Mutating a minibinder against sigma-70 region 4

A lone histidine, able both to pack and to hydrogen-bond, stands out in the mostly helical binding site on this target, region 4 of sigma-70 from Gammaproteobacteria.

Target sequence: MPRPPRNHLHDAMASLAKAQEQQQKTIDQHSKILQSQGQDIANLEAQVKDMRNNAIRAEVNSGVPTKVVAERYNVSPSRVSQIAPRRPN

Starting minibinder, 94 residues: SDEERREREEFERLTRRIAQAERDLREAMLRSPPFITPELIPLALEFIRAEKRFVRRASRAYRERSVEAAERAVEAAEDATRAINRLERAIERQ

Computed backbone of the complex, before any changes:
């Protein structure tokens, strides 16, 4: 059975294909890491926002003016009122 | 190429550093929720927002295979690093 001659173009194309395969594996690994981080970030954001909102409610219930609370936590006064509504009177 | 290898290694290093900072913040919150002060919560949110930008921009960079998107992702990672360092310093003052 005759052995085909080696071809420099064939070897160069094989090397390129291997490099592209390695790049795709890296992309897949990094995409998986990023997806996992995105899920963790959403959970952490929810937790920190809950802590913020509890602190806002505590300060409003203690009588701190809405504008002071809003400035302290970097939210709008309207948002403070939504989080910690005062009883109408 | 050597440049591509360096870029890949830098991404992996930044990703690990940001993931570790996220775990440290989560652990600190679990250990001391009643002691998180008004100064700490906005700093924690600044870090979280920078981390979100990093994930979005990095995901775009891989999807589009775009150098521009990759550069913006690095900027977000640098922002996240600065934000977590500010938070760590603030925690040490507590």
């Amino acid at each position: 059975m005759p052995r085909p001659p080696r071809n420099h173009l064939h070897d160069a194309m094989a090397s390129l294909a291997k490099a592209q395969e390695q790049q795709q594996k890296t992309i897949d690994q990094h995409s998986k890491i990023l997806q996992s981080q995105g899920q963790d970030i959403a959970n952490l954001e929810a937790q920190v926002k809950d802590m913020r909102n509890n602190a806002i409610r505590a300060e409003v219930n203690s009588g701190v003016p809405t504008k002071v609370v809003a400035e302290r936590y970097n939210v709008s006064p309207s948002r403070v009122s939504q989080i910690a509504p005062r009883r109408p009177n | 190429s050597d440049e591509e290898r360096r870029e890949r290694e830098e991404f992996e290093r930044l990703t690990r550093r940001i993931a570790q900072a996220e775990r440290d913040l989560r652990e600190a919150m679990l250990r001391s929720p009643p002691f998180i002060t008004p100064e700490l919560i906005p700093l924690a949110l600044e870090f979280i927002r920078a981390e979100k930008r990093f994930v979005r921009r990095a995901s775009r960079a891989y999807r589009e295979r775009s150098v521009e998107a990759a550069e913006r992702a690095v900027e977000a990672a640098e922002d996240a690093t600065r934000a977590i360092n500010r938070l760590e310093r603030a925690i040490e003052r507590q």

All structures and binding changes here are computed, with no laboratory measurement. Each round mutates the reference, the best design so far.

1. What does R26Y do in the binder's first helix? Prediction: It is disfavored by the calculation. Arg26 hydrogen-bonds to the backbone of target Asp40 and rests against target Leu44. A rigid ring may be unable to do both, though the variant has no reliable pose to confirm this.

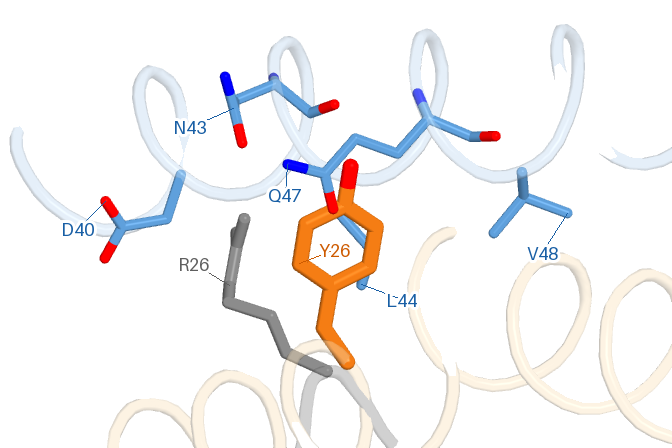
R26Y overlaid on the reference pose near target Asp40 and Leu44, with the old side chain gray, the new one orange and target residues blue. These views use one predicted model apiece and draw its polar contacts as dashes; a bond that most other predictions lack is treated as absent in the text.

2. What follows from pairing F11S in helix 1 with V55S in helix 2? Prediction: The pair is predicted to bind more weakly. Phe11 touches target His30 and Leu34, and Val55 touches target Leu34 and Ile41. Small, polar serines probably cover these residues poorly, but the pose is uncertain and neither mutation can be singled out.

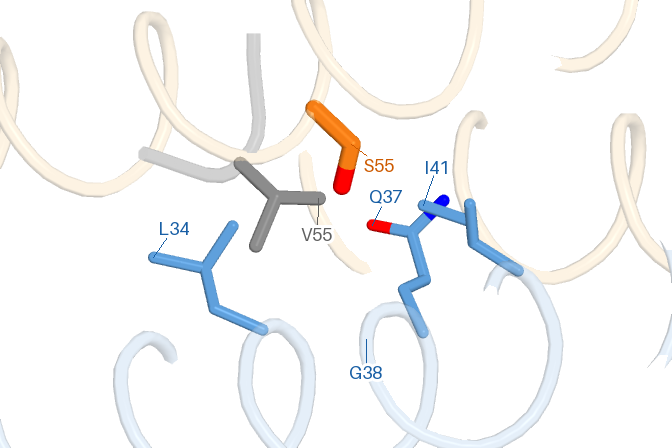
V55S overlaid on the reference pose near target Leu34 and Ile41.

3. How does a charge reversal in helix 1, E22R, fare? Prediction: It is strongly favored by the calculation. Glu22 puts a negative charge beside target Asp40. Arg22 instead forms a salt bridge with it, hydrogen-bonds to target Gln37 and lies along target Ile41 and Leu44. Binder Arg26 also gains a salt bridge to Asp40. Turning repulsion into attraction likely explains the gain, and this design becomes the reference.

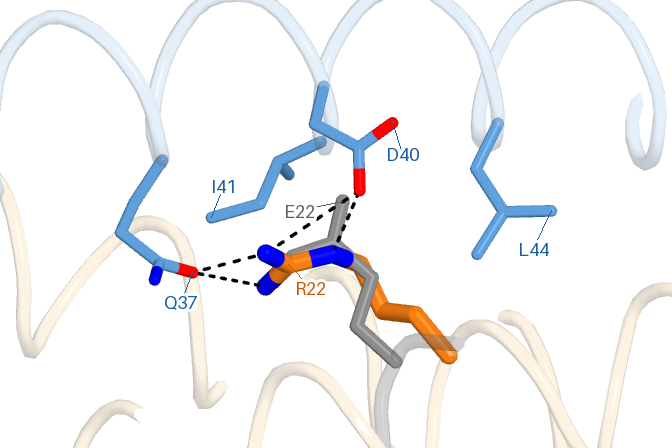
E22R with target Gln37, Asp40, Ile41 and Leu44.

4. What happens with F11Q? Prediction: Binding is predicted to be much weaker. In the new reference, Phe11 sits against target His30, Ile33 and Leu34. The variant cannot be placed with confidence, but a polar amide is plausibly a poor match for this largely nonpolar patch.

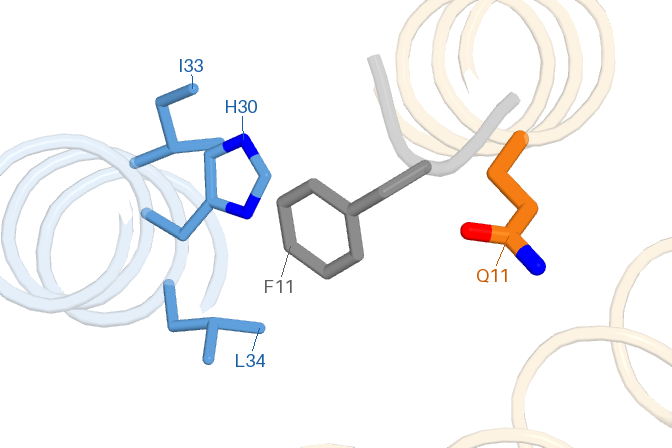
F11Q overlaid on the reference pose near target His30, Ile33 and Leu34.

5. What is the effect of E51D, a shorter acid in helix 2? Prediction: The calculation strongly disfavors it. Both side chains touch target Ile41, so the local contact does not explain the result. Elsewhere, binder Val55 gains contact with that isoleucine, while binder Arg8 leaves target His30, and binder Phe11 and Thr15 leave target Ile33. Looser packing along helix 1 may be the cost.

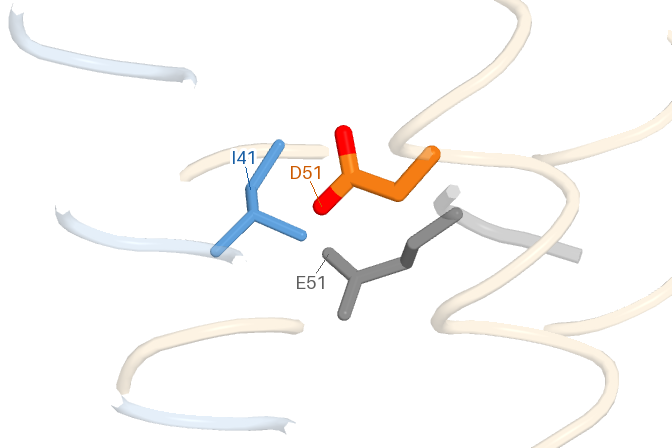
E51D with target Ile41.

6. How does I41S in the binder's second helix turn out? Prediction: It is predicted to bind far more weakly. Binder Ile41 nestles against target Met51, Arg52 and Tyr73. No dependable pose emerges with serine, which presumably lacks the hydrocarbon bulk to fill that space.

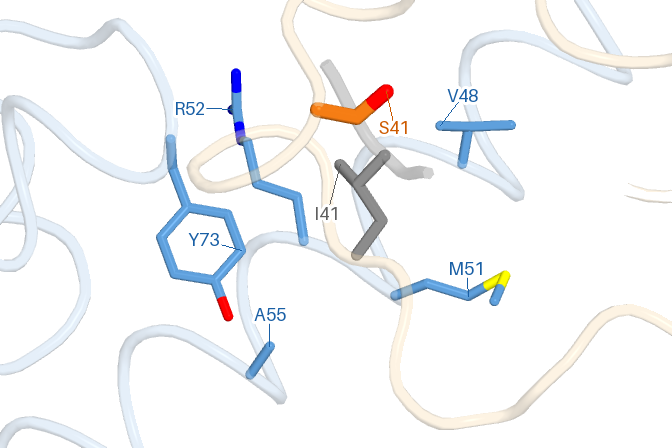
I41S overlaid on the reference pose near target Met51, Arg52 and Tyr73.

7. What if R26Y comes with N85D in helix 3? Prediction: The combination is heavily disfavored by the calculation. Arg26 now bonds to both the backbone and side chain of target Asp40, hydrogen-bonds to target Asn43 and touches target Leu44. Binder Asn85 has no steady target contact. Round 1 makes the lost arginine the likelier cause, but the pose is unresolved and N85D may contribute.

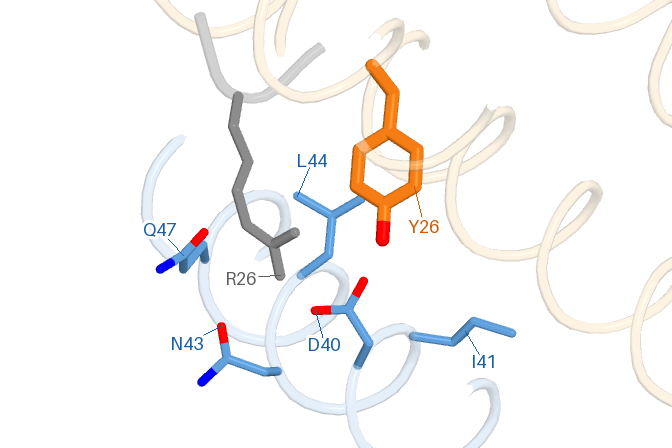
R26Y overlaid on the reference pose near target Asp40, Asn43 and Leu44.

8. What does I48H do in helix 2? Prediction: Much weaker binding is expected. Ile48 meets target Leu44, Glu45 and Val48 in the middle of the site. A flat, polar imidazole probably fits badly against the aliphatic side chains there, although its placement remains uncertain.

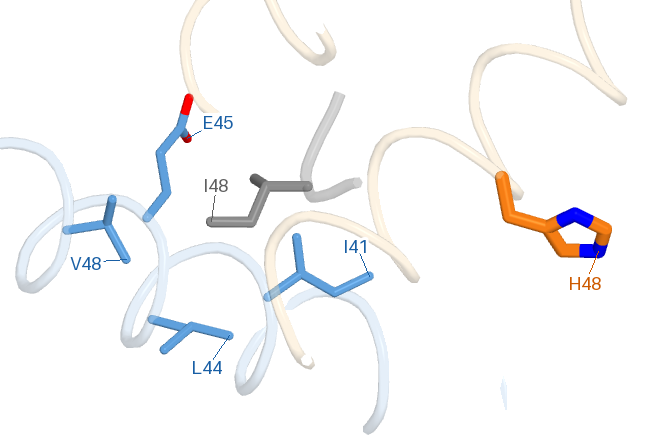
I48H overlaid on the reference pose near target Leu44, Glu45 and Val48.

9. How do R26Y and E51F behave together? Prediction: They are strongly disfavored by the calculation. Tyr26 touches target Leu44 and Gln47 but lacks arginine's bonds to target Asp40 and Asn43. Phe51 keeps the contact with target Ile41 and adds target Gln37. The new packing apparently cannot repay the lost polar bonds, though E51F is never tested alone.

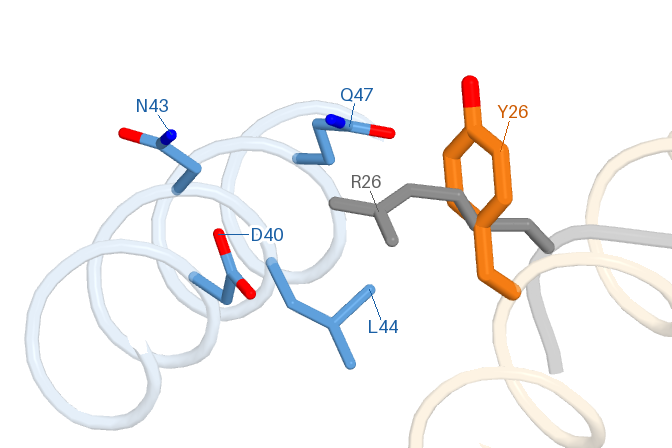
R26Y with target Asp40, Asn43, Leu44 and Gln47.

10. What comes of a larger ring, F11W? Prediction: The variant is predicted to bind much more weakly. Trp11 only grazes target His30 and Leu34, where Phe11 packs closely. The pose shifts, and binder Arg8 and Thr15 lose target contacts, suggesting that tryptophan is too bulky here.

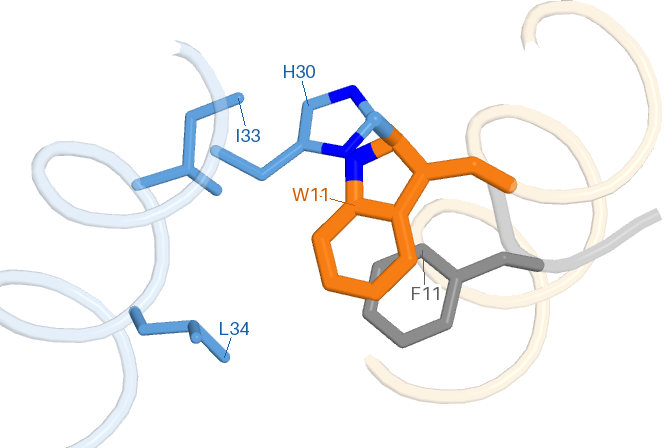
F11W with target His30, Ile33 and Leu34.

11. How does R26S compare with the reference? Prediction: The calculation disfavors it by a wide margin. No trustworthy pose results. Serine and tyrosine differ greatly in size and both do worse than arginine, which points to the long, positive side chain that engages target Asp40.

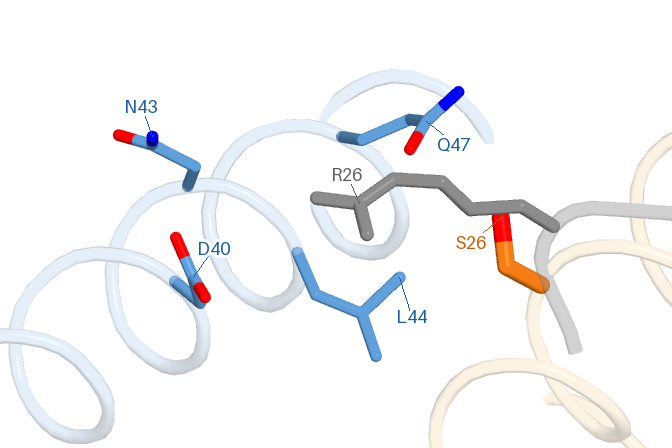
R26S with target Asp40, Asn43 and Leu44.

12. What is the effect of F11A? Prediction: Far weaker binding is predicted. The binder shifts, leaving Ala11 away from phenylalanine's patch and just brushing target Ser15. Binder Glu12 loses its hydrogen bond to target His30. Binder Arg49 gains a salt bridge to target Glu45 but also nears the target's positive Lys49 and Arg52. The phenyl ring seems to help hold the binder in register.

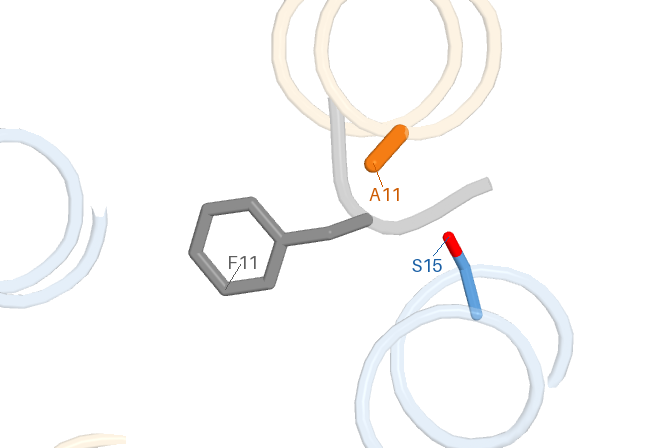
F11A near target Ser15, with the old binder overlaid on the new pose.

13. What does T15H do in helix 1? Prediction: It is disfavored by the calculation. Thr15 leans on target Ile33, whereas His15 hydrogen-bonds to target Gln37. That bond must compete with water and may be worth less than the packing it replaces.

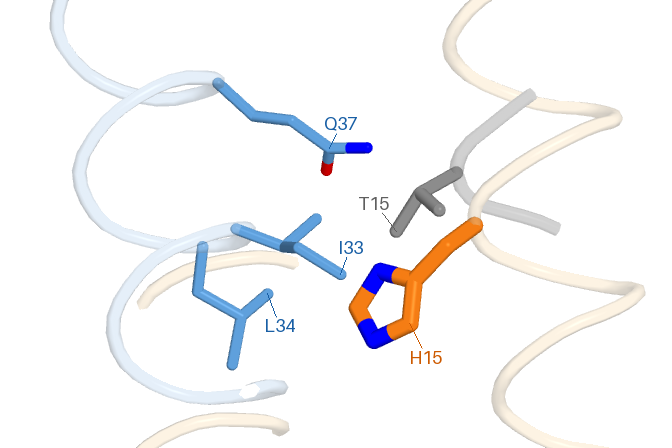
T15H with target Ile33, Leu34 and Gln37.

14. What happens when R22Q joins the loop mutation R65E? Prediction: The pair is predicted to bind far more weakly. Glutamine cannot keep Arg22's salt bridge to target Asp40. Arg65, whose charge is reversed, hydrogen-bonds to target Gln23 and touches target Ile27 in the reference. Either change could matter, and the variant has no clear pose.

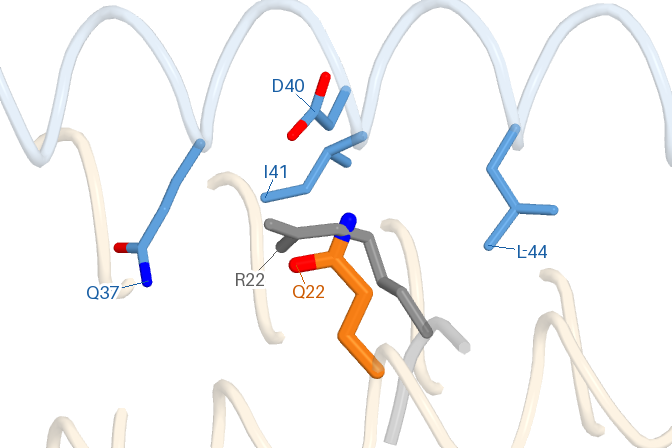
R22Q with target Gln37, Asp40, Ile41 and Leu44.

15. How do R22Y and L25Y fare in helix 1? Prediction: The calculation strongly disfavors them. Arg22 and Leu25 both lie against target Leu44, and Arg22 pairs with target Asp40. Lost charge or crowding by the rings could be responsible, but their shares are unknown and the complex is not reliably modelled.

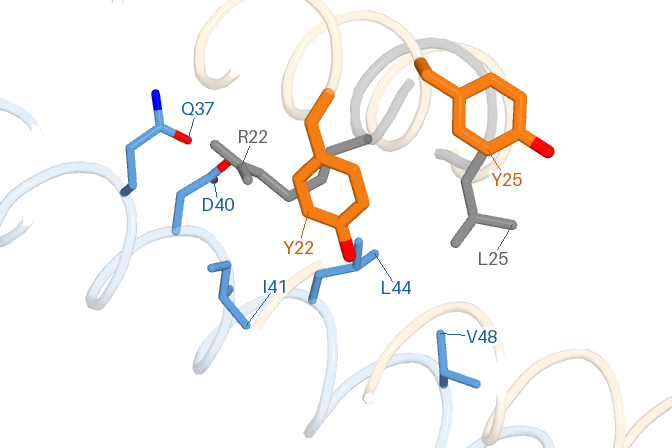
R22Y and L25Y overlaid on the reference pose near target Asp40 and Leu44.

16. What follows from M29V in helix 1? Prediction: Binding is expected to weaken sharply. Met29 stretches across target Gln47, Val48 and Met51. Valine is shorter and less suited to a helix, so it may fail to span this surface, though no firm pose shows it.

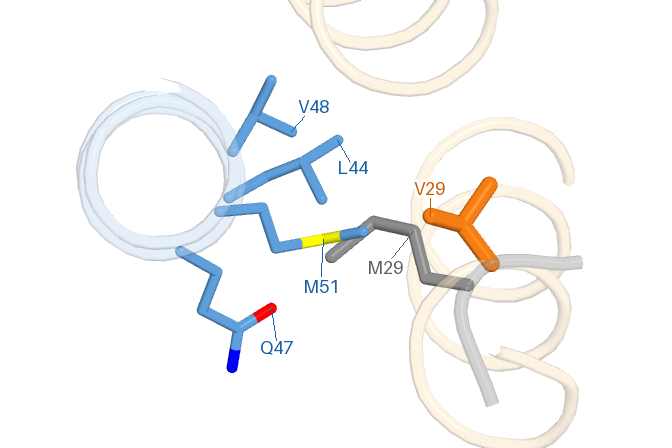
M29V overlaid on the reference pose near target Gln47, Val48 and Met51.

17. What do F11T and E51R do together? Prediction: They are heavily disfavored by the calculation. Threonine removes the ring that covers target His30, Ile33 and Leu34, and arginine reverses the charge beside target Ile41. The other Phe11 variants suggest that losing the ring could suffice, but the pose is unsettled and E51R's part is unknown.

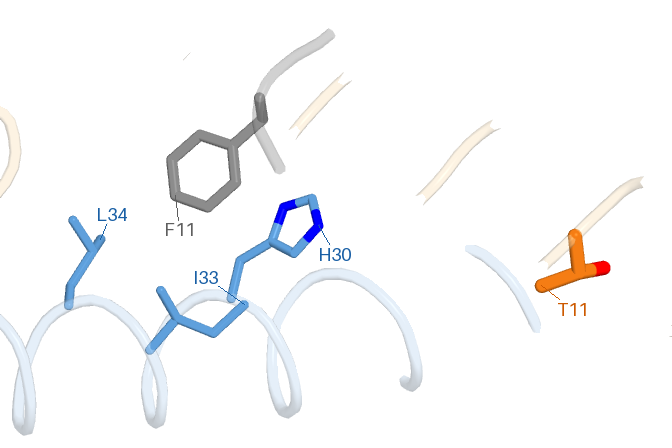
F11T overlaid on the reference pose near target His30, Ile33 and Leu34.

18. How do P42I and V55L in helix 2 turn out? Prediction: The pair is predicted to bind more tightly and is kept. Ile42 retains proline's contact with target Tyr73 and adds target Asn74. Val55 only skims the target, whereas Leu55 settles against target Leu34 and Gln37. Binder Ile48 also reaches target Ile41, while binder Lys52 loses packing against target Glu45. Fuller nonpolar contact is the likely benefit, though neither mutation can be credited alone.

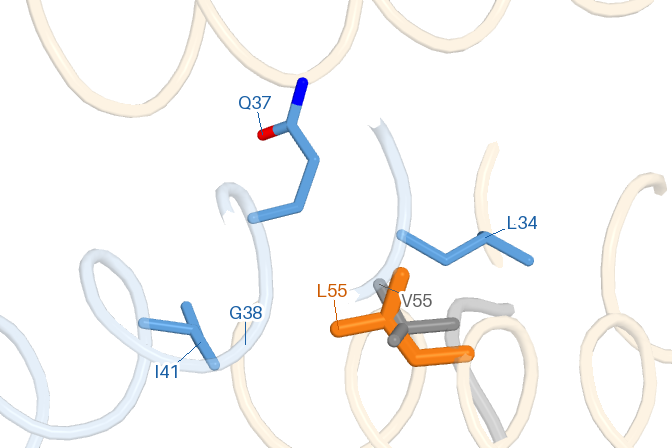
V55L with target Leu34, Gln37, Gly38 and Ile41.

The best design carries E22R, P42I and V55L, has a confidently modelled interface, and is predicted to bind much more tightly than the start.

Final sequence: SDEERREREEFERLTRRIAQARRDLREAMLRSPPFITPELIILALEFIRAEKRFLRRASRAYRERSVEAAERAVEAAEDATRAINRLERAIERQ

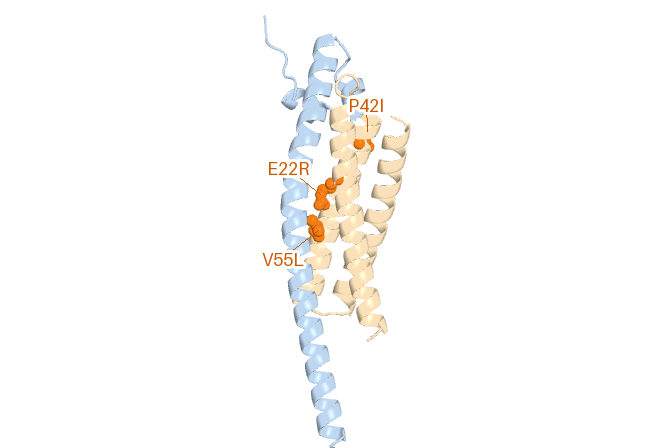
The final complex, with the target pale blue, the binder pale orange and the side chains changed by E22R, P42I and V55L as orange spheres.

The predictions favor positive charge facing target Asp40, supplied by arginines at binder positions 22 and 26, whose long stems also cover target Leu44. They favor well-fitted nonpolar side chains on either side. Binder Phe11 lies over target His30 and Leu34, binder Met29 and Ile48 flank target Val48, and binder Ile41 meets target Arg52 and Tyr73. Binder Ile42 and Leu55 are favored as a pair.

The calculations argue against an acid at binder position 22, giving up either arginine, or replacing Phe11 with something smaller, more polar or bulkier. They also disfavor polar replacements at binder positions 41 and 48, shorter side chains at 29 and 51, and histidine at 15.